# Side-chain chemistry at a nanobody interface with 2-dehydro-3-deoxy-D-gluconate 5-dehydrogenase

A surface that mixes exposed backbone, aliphatic side chains and charges of both signs poses a chemical problem: a binder must cover the nonpolar parts without leaving polar groups unpaired. The site considered here, on 2-dehydro-3-deoxy-D-gluconate 5-dehydrogenase from Alphaproteobacteria, spread this mixture over strands, loops and helices. The binder was a 121-residue nanobody (VHH). None of the designs was made or assayed; all structures and outcomes are computed predictions.

Target sequence: MTYPAFDLTGKTALVTGGNSGIGLGMAEALARADADICIWGTNEQKNSLASEKLTRHGIKVLALQCDVAVETAVEDAFAKTLDALGQVDAWFCQCRCRRVGQVLR

Starting nanobody: QVQLVESGGGLVQAGGSLRLSCAASGFTISNAPSHWYRQAPGKEREWVAAIRPGGGSTHYADSVKGRFTISRDNAKNTVYLQMNSLKPEDTAVYYCNVFENHPYYYGTSYWGQGTQVTVSS

Folding the sequences together gives this model.
């Protein structure tokens, strides 16, 4: 049984922590629905690999290095996201907790 | 260097038609997601239409469906927006956006300078 296509063309989603794990899975699902994607992550290597996977869907992909614990970094990354992608329609916040108990907001 | 040059804007009466062009140089647009956006005075920029890479499908905002058509001519490296049955609420600066995705690098967004479309009643 097939589902009707879920079409998010013209929508832009921002996924924090979208360079790996659950965040990347979410970003890929949104990209399959043709949403444009911005991911924020601290690891540039993971950002690059995630971007390569996401671009296969033929949508706009922006990956930015951003530590979401730093307010000025967040403000700068959001401005860059808006400038590059034109709009942000949904923001998916993926807080990444370290194994040693640190909590990213 | 990459340049996008929009043209084809102007003043038109309600019910009229215009064709916008976005000519790209320094970059081959056939594999690039391409979009038109518009911004009316005092309003946020809004998405209008998209064309996917390759022989790509076209998509439209509800406010323009059935009236506007996005297309791409790969030989001319140009994206078009055919605008029919224009209404005064279509008055805006129209921007072409072409996005260059890169393997292993962050993507690069290119915007044109904008072309004014004014629809008089």
């Amino acid at each position: 049984m097939t589902y009707p296509a879920f079409d998010l063309t013209g929508k832009t989603a921002l996924v924090t922590g979208g360079n790996s794990g659950i965040g990347l899975g979410m970003a890929e699902a949104l990209a399959r629905a043709d949403a444009d994607i911005c991911i924020w992550g601290t690891n540039e290597q993971k950002n690059s690999l995630a971007s390569e996977k996401l671009t296969r869907h033929g949508i706009k992909v922006l990956a930015l290095q951003c530590d979401v614990a730093v307010e000025t970094a967040v403000e700068d990354a959001f401005a860059k996201t808006l400038d590059a992608l034109g709009q942000v329609d949904a923001w998916f916040c993926q807080c990444r907790c370290r194994r040693v108990g640190q909590v990213l907001r | 260097q990459v340049q996008l040059v929009e043209s084809g804007g102007g003043l038109v009466q309600a019910g009229g038609s215009l064709r916008l062009s976005c000519a790209a140089s320094g970059f081959t647009i056939s594999n690039a997601p391409s979009h038109w956006y518009r911004q009316a005075p005092g309003k946020e920029r809004e998405w209008v239409a998209a064309i996917r890479p390759g022989g790509g499908s076209t998509h439209y905002a509800d406010s323009v469906k059935g009236r506007f058509t996005i297309s791409r001519d790969n030989a001319k490296n140009t994206v078009y927006l055919q605008m029919n049955s224009l209404k005064p609420e279509d008055t805006a600066v129209y921007y072409c956006n072409v996005f260059e995705n890169h393997p292993y690098y962050y993507g690069t967004s290119y915007w044109g300078q904008g072309t004014q479309v004014t629809v008089s009643s």

Residues are numbered sequentially along each chain, not by an antibody convention. A script chose the mutations, and each step was built on and compared with the template, meaning the best design up to that point.

## Step 1: Arg52→Thr + Tyr106→Val

Arg52→Thr + Tyr106→Val was predicted to destabilize the complex severely and was discarded. In the template, Arg52 of CDR2 formed a salt bridge with target Asp34 and a hydrogen bond to the backbone of target His57, while Tyr106 of CDR3 rested on target Ala63. Both replacements were shorter and may have fallen out of reach, but the variant could not be placed reliably, and the two effects were not separable.

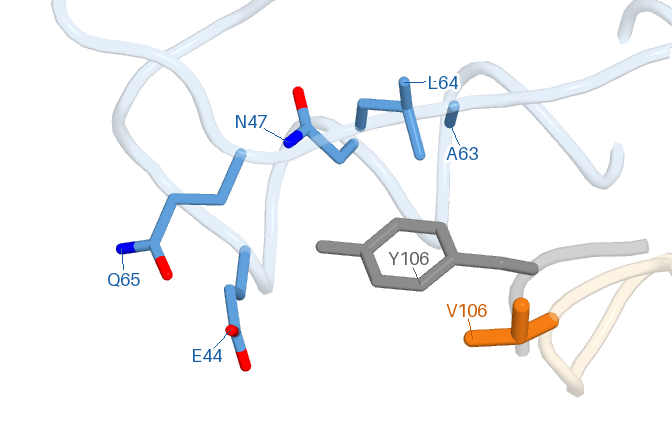
Tyr106→Val overlaid on the template's pose, with the old side chain in gray, the new one in orange, and target Glu44, Asn47, Ala63, Leu64 and Gln65 in blue. Each close-up shows one of several predicted models, with close polar atoms joined by dashes; the text counts only contacts that most of the models share.

## Step 2: Pro33→Tyr

With Pro33→Tyr in CDR1, predicted affinity was lower, so proline stayed. It had lain against target Ile59 and Lys60. A large aromatic group may have been hard to accommodate among this template's side chains, although no dependable binding geometry emerged to show it.

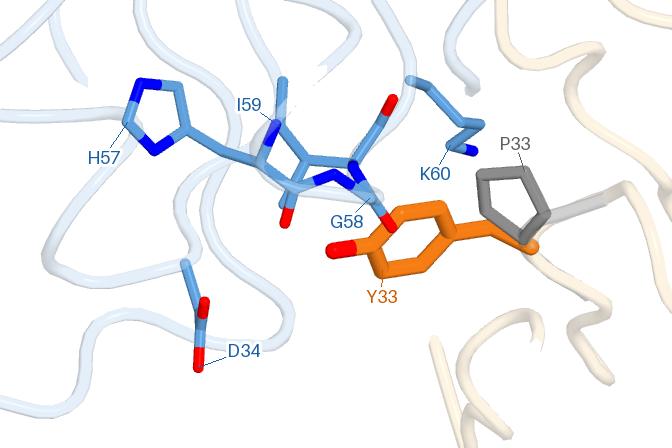
Pro33→Tyr superimposed on the template's pose, near target Gly58, Ile59 and Lys60.

## Step 3: Asn97→Tyr

The modelled interface deteriorated sharply after Asn97→Tyr in CDR3, and the mutation was dropped. The small amide had hydrogen-bonded to target Lys60. Tyrosine plausibly removed that bond and crowded the lysine, but the variant's placement was too uncertain to confirm this.

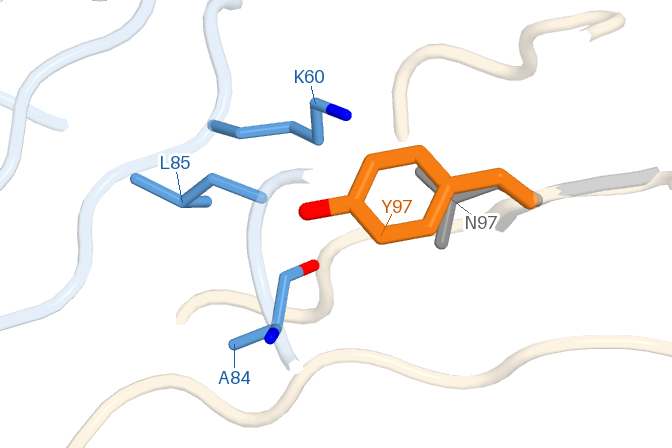
Asn97→Tyr laid onto the template's pose, with target Lys60, Ala84 and Leu85.

## Step 4: Tyr105→Leu

Tyr105→Leu in CDR3 lowered predicted affinity and was not kept. Tyrosine had only grazed target Ser48 and Ser51, and the leucine variant had no well-defined pose. The contacts did not explain the loss.

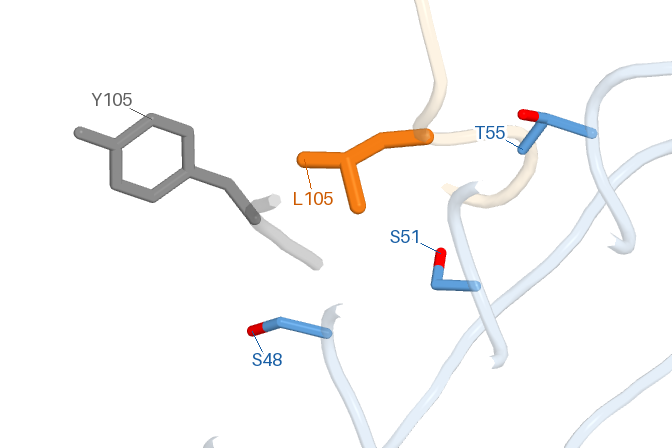
Tyr105→Leu overlaid on the template's pose, beside target Ser48, Ser51 and Thr55.

## Step 5: Arg52→Asn

Arg52→Asn was predicted to destabilize the complex, leaving the starting design as the template. A short, neutral amide could not reproduce arginine's salt bridge with target Asp34 and might not reach the backbone of target His57. The variant's geometry was uncertain, but the result suggested a need for length or positive charge here.

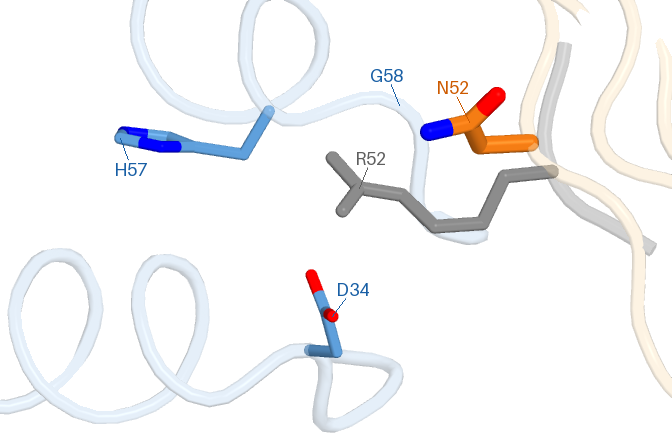
Arg52→Asn with target Asp34, His57 and Gly58.

## Step 6: Tyr106→Gln

With Tyr106→Gln, the modelled interface improved, and the variant became the template. Whereas tyrosine had contacted target Ala63, glutamine lay against the flanking strand residues Leu62 and Leu64. Its slender, flexible chain may have fitted these leucines better than a rigid ring did. The gain came despite the loss of a hydrogen bond from binder His59 to target Thr9.

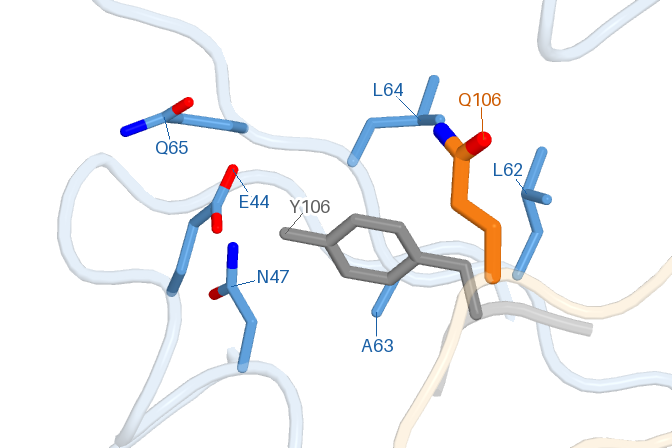
Tyr106→Gln beside target Leu62, Ala63 and Leu64.

## Step 7: His35→Asp

His35→Asp in CDR1 was predicted to stabilize the complex and was carried forward. Histidine had simply packed against target Lys60; aspartate formed a salt bridge with it. This pairing apparently outweighed the nearby negative charge of target Asp36 and the loss of hydrogen bonds from binder Tyr37 and Trp47 to target Lys60 and Gln87, respectively. Binder Arg52 also shifted, giving up its packing against target Asp34 and pairing with Asp36, close to the positive charge of Lys60.

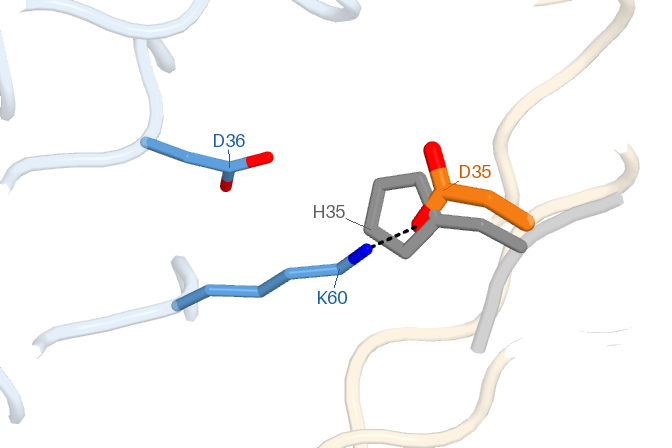
His35→Asp with target Asp36 and Lys60.

## Step 8: Pro33→Tyr

On the updated template, Pro33→Tyr left predicted affinity essentially unchanged and was not adopted. Tyrosine preserved proline's contacts with target Ile59 and Lys60, extended onto Gly58, and hydrogen-bonded to the backbone of Gly58 and Ile59. The like-charge approaches of binder Asp35 and Arg52 disappeared, but so did the arginine's salt bridge with target Asp36. Gains and losses may have cancelled.

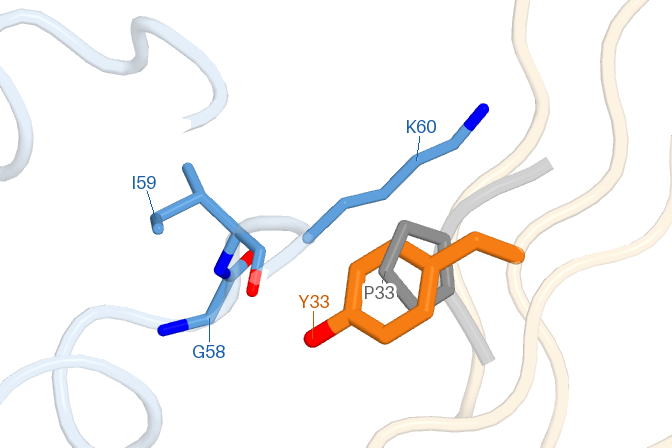
Pro33→Tyr against target Gly58, Ile59 and Lys60.

## Step 9: Asn97→Asp + Asn101→Tyr

Predicted affinity was much lower for Asn97→Asp + Asn101→Tyr, and both CDR3 asparagines were retained. Asp97 turned a hydrogen bond with target Lys60 into a salt bridge. Tyr101 still touched target Thr55 and bonded to the backbone of Ile59, but lost the backbone bond to Val61. Elsewhere, binder Tyr37 lost its bond to target Leu85, and binder Arg52 its bridge to target Asp36. A second carboxylate perhaps added little to an already paired lysine, though neither mutation was tested alone.

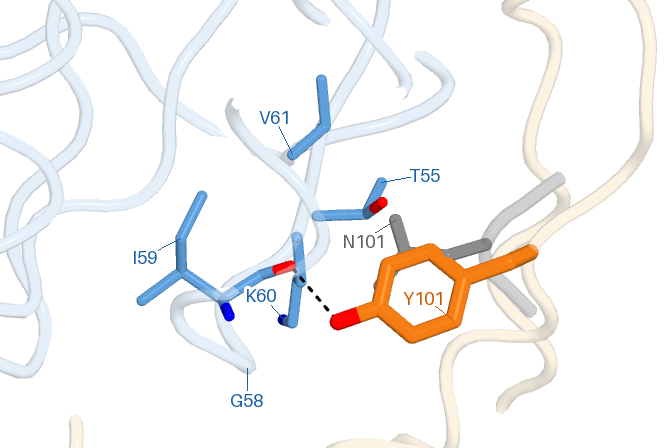
Asn101→Tyr with target Thr55, Ile59 and Val61.

## Step 10: Gly107→Leu

Gly107→Leu in CDR3 caused a large deterioration of the modelled interface and was rejected. Glycine had scarcely reached target Val61 and Leu62. Leucine made contact with Leu62, but binder Asn101 lost its hydrogen bonds to the backbone of target Ile59 and Val61. Accommodating this side chain probably displaced another part of the loop.

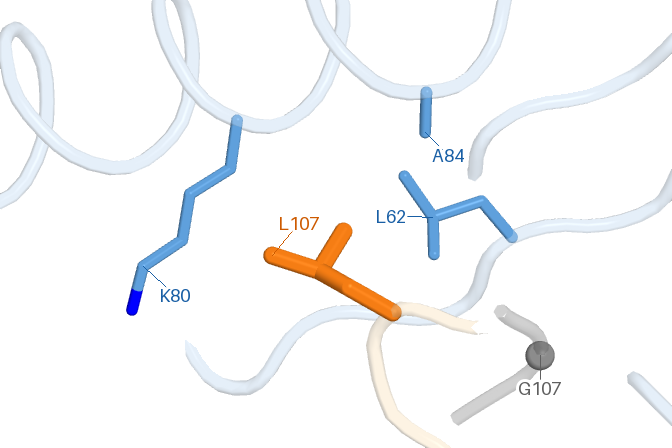
Gly107→Leu near target Leu62, Lys80 and Ala84, with the old binder laid onto the new pose.

## Step 11: Tyr104→Asp

Tyr104→Asp in CDR3 gave a lower predicted affinity, and the template stood. Tyr104 had leaned on target Glu52 and hydrogen-bonded through its own backbone to target Ser48. Aspartate lost both interactions and brought a negative charge near the glutamate, making repulsion a likely contributor.

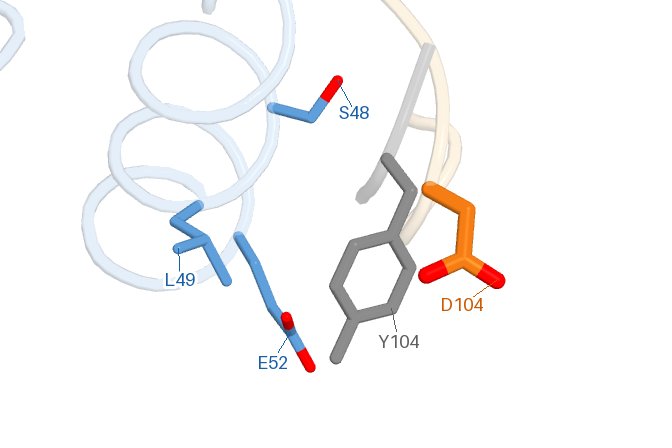
Tyr104→Asp beside target Ser48, Leu49 and Glu52.

## Step 12: Phe99→Met

The modelled interface deteriorated with Phe99→Met in CDR3, which was set aside. The phenyl ring had spanned target Lys60, Val61 and Leu85, whereas methionine touched Lys60 and Leu62. Binder Asn101 and Pro103 also lost bonds to the backbone of target Val61 and Glu52, respectively. Hydrophobicity alone seemed insufficient; the ring's shape may have helped seat the loop.

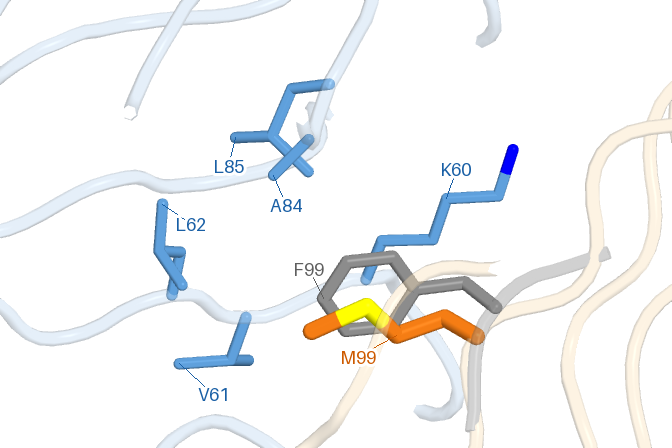
Phe99→Met among target Lys60, Val61, Leu62 and Leu85.

## Step 13: Phe99→Asn

Phe99→Asn was predicted to destabilize the complex strongly and was discarded. Asparagine stayed against target Lys60 and bonded to the backbone of Val61, but gave up the ring's packing against Val61 and Leu85. Binder Arg45, in the framework, also disengaged from target Gly86. The new polar bond appeared to be a poor exchange for nonpolar coverage.

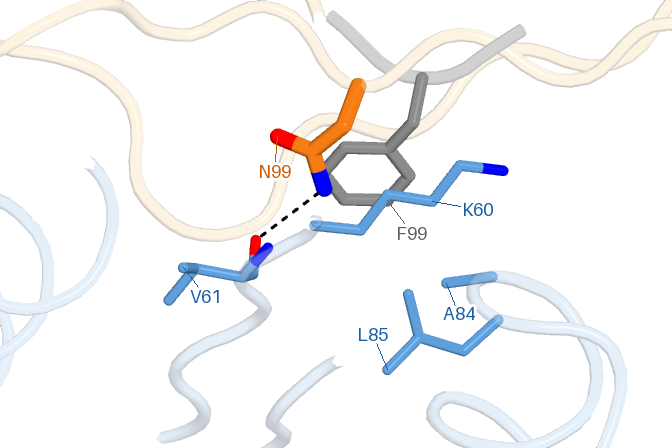
Phe99→Asn with target Lys60, Val61, Ala84 and Leu85.

## Step 14: Pro33→Tyr + Arg52→Lys

For Pro33→Tyr + Arg52→Lys, predicted affinity was higher, and both mutations entered the template. Tyr33 again covered target Gly58, Ile59 and Lys60 and bonded to the backbone there. Arg52 had paired with target Asp36 while lying close to Lys60; Lys52 instead paired with target Asp34 and bonded to the backbone of Gly58. Binder Asp35 no longer approached target Asp36, and binder Pro53 left target Gly58.

Because tyrosine alone had been neutral on the same template, lysine appeared to make the difference, perhaps by supplying a salt bridge compatible with the ring. Its effect without tyrosine was not examined.

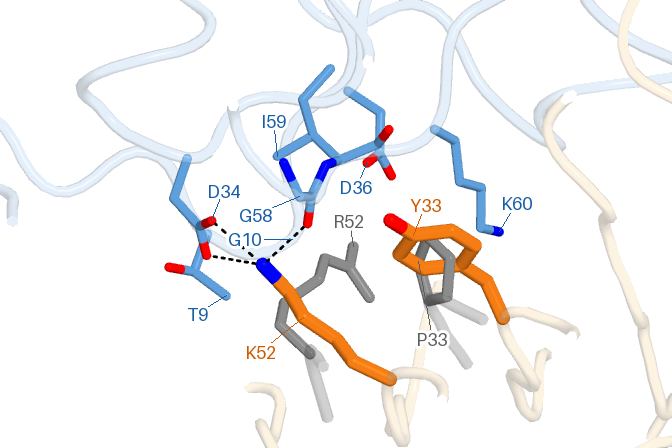
Pro33→Tyr + Arg52→Lys with target Asp34, Asp36, Gly58, Ile59 and Lys60.

## Step 15: Gly107→Ile

Gly107→Ile made no appreciable difference to predicted affinity, so glycine remained. Isoleucine turned a marginal contact with target Leu62 into packing, and binder Tyr105 gained a bond to the backbone of target Glu44. These gains were possibly offset as binder Pro103 lost its hold on target Ser51 and Glu52. As with leucine on the earlier template, added bulk came with losses elsewhere in CDR3, although here Asn101 kept its bonds.

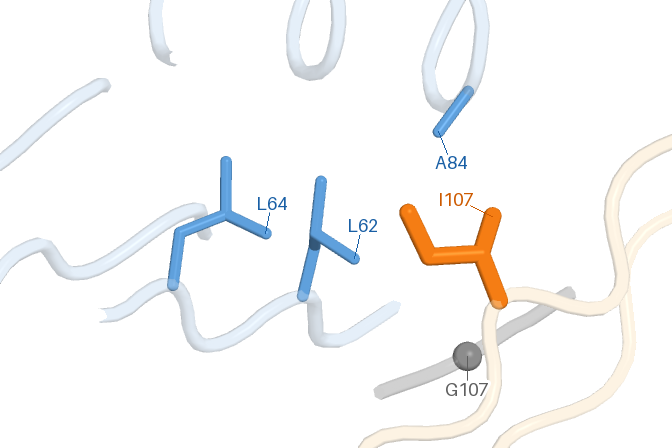
Gly107→Ile near target Leu62, Leu64 and Ala84, with the old binder superimposed on the new pose.

## Step 16: Asp35→Ile

After Asp35→Ile, predicted affinity was far lower, and aspartate was retained. The mutation replaced the salt-bridge partner of target Lys60 with a branched hydrocarbon. No reliable pose was obtained, but the result agreed with step 7 in pointing to the value of that charge pair.

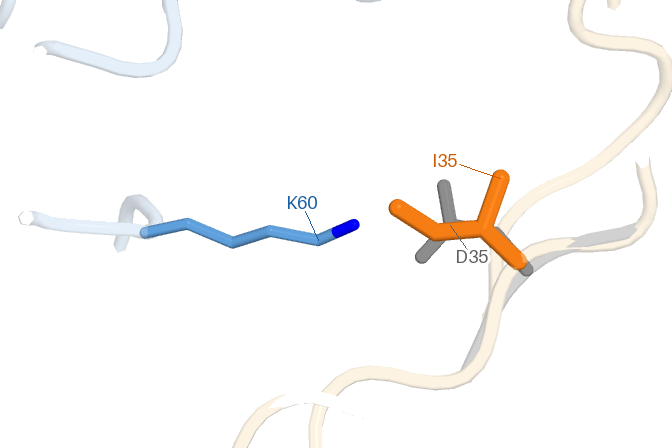
Asp35→Ile overlaid on the template's pose, next to target Lys60.

## Step 17: Phe99→Val

Phe99→Val made the modelled interface deteriorate greatly and was dropped. In this template the ring covered target Lys60, Val61, Ala84 and Leu85. Valine was presumably too short to reach from strand to helix, though the variant's binding geometry remained unresolved.

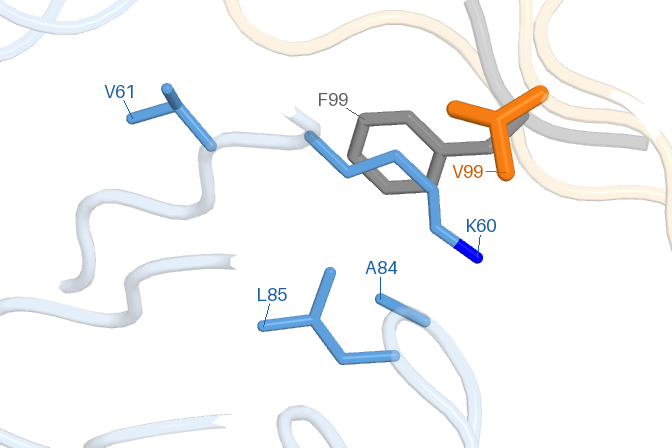
Phe99→Val with target Lys60, Val61, Ala84 and Leu85.

## Step 18: Asn101→Lys

Asn101→Lys was predicted to destabilize the complex and was not kept. Asparagine had rested on target Thr55 and bonded to the backbone of Ile59 and Val61; lysine found no lasting partner. Binder Tyr33 and Pro103 also lost hydrogen bonds. A compact amide can both donate to and accept from a backbone, which probably suited this position better than a long, donor-only cation.

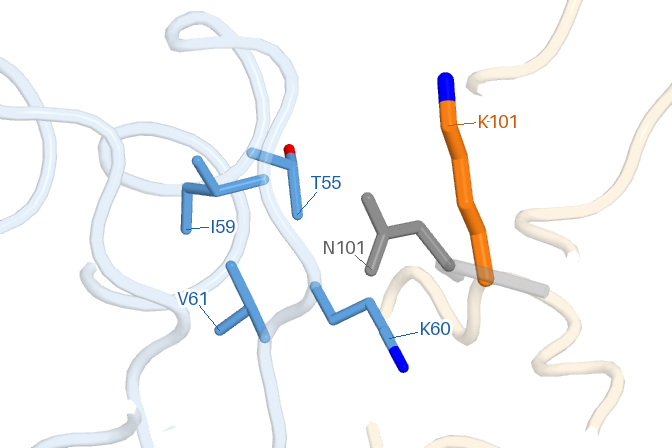
Asn101→Lys beside target Thr55, Ile59, Lys60 and Val61.

## Step 19: Lys52→His + Pro103→Leu

Lys52→His + Pro103→Leu lowered predicted affinity, and the template was unchanged. His52 lost the salt bridge to target Asp34 and merely brushed Gly58. In CDR3, Pro103 had bonded through its backbone to target Ser51 and Glu52 and packed against the latter, whereas Leu103 only skimmed that helix. Either loss could have accounted for the result.

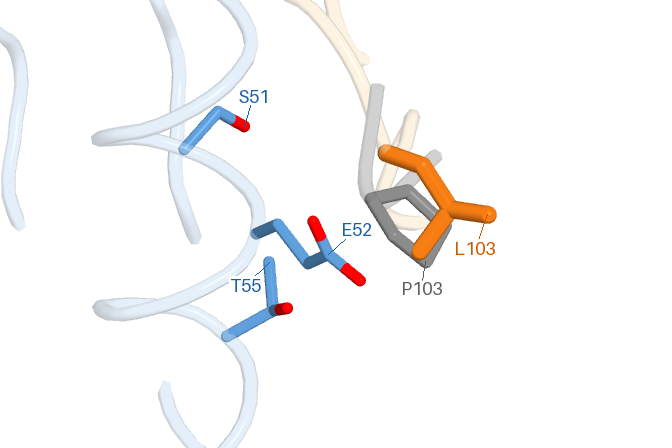
Pro103→Leu near target Ser51, Glu52 and Thr55.

## Final design: Pro33→Tyr + His35→Asp + Arg52→Lys + Tyr106→Gln

The best design was the template established in step 14. Its predicted affinity was much higher than that of the starting nanobody, although the interface was modelled with only moderate confidence.

Final sequence: QVQLVESGGGLVQAGGSLRLSCAASGFTISNAYSDWYRQAPGKEREWVAAIKPGGGSTHYADSVKGRFTISRDNAKNTVYLQMNSLKPEDTAVYYCNVFENHPYYQGTSYWGQGTQVTVSS

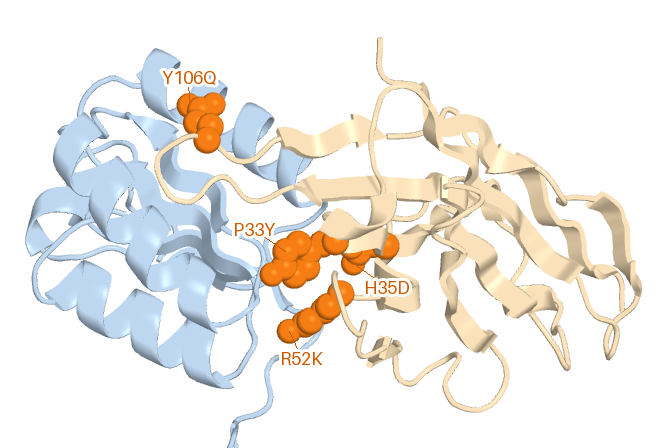
The whole final complex, with the target in pale blue, the binder in pale orange and the side chains that differ from the start as orange spheres.

## What the target wants from a binder

The predictions favored complementary charges at two binder positions: aspartate at 35 for target Lys60, and a long cation at 52 for target Asp34. Tyrosine at 33 bonded to the target's loop backbone but was part of an improvement only alongside Lys52. In CDR3, they favored phenylalanine at 99 to span target Val61 and Leu85, a small amide at 101 for the exposed backbone, and glutamine at 106 against target Leu64. Binder Pro103 and Tyr104 held the helix around target Glu52, while binder Tyr37, Arg45, Ser109 and Trp111, which were never varied, bonded to the target backbone from Leu82 to Gly86.

The predictions disfavored a hydrocarbon at binder position 35, shorter neutral residues at 52, tyrosine at 97, nonaromatic replacements at 99, lysine at 101, an acid at 104 and leucine at 105. Bulk at 107 was neutral at best. New contacts generally failed to raise predicted affinity when they came at the expense of CDR3's existing hydrogen bonds to the target backbone.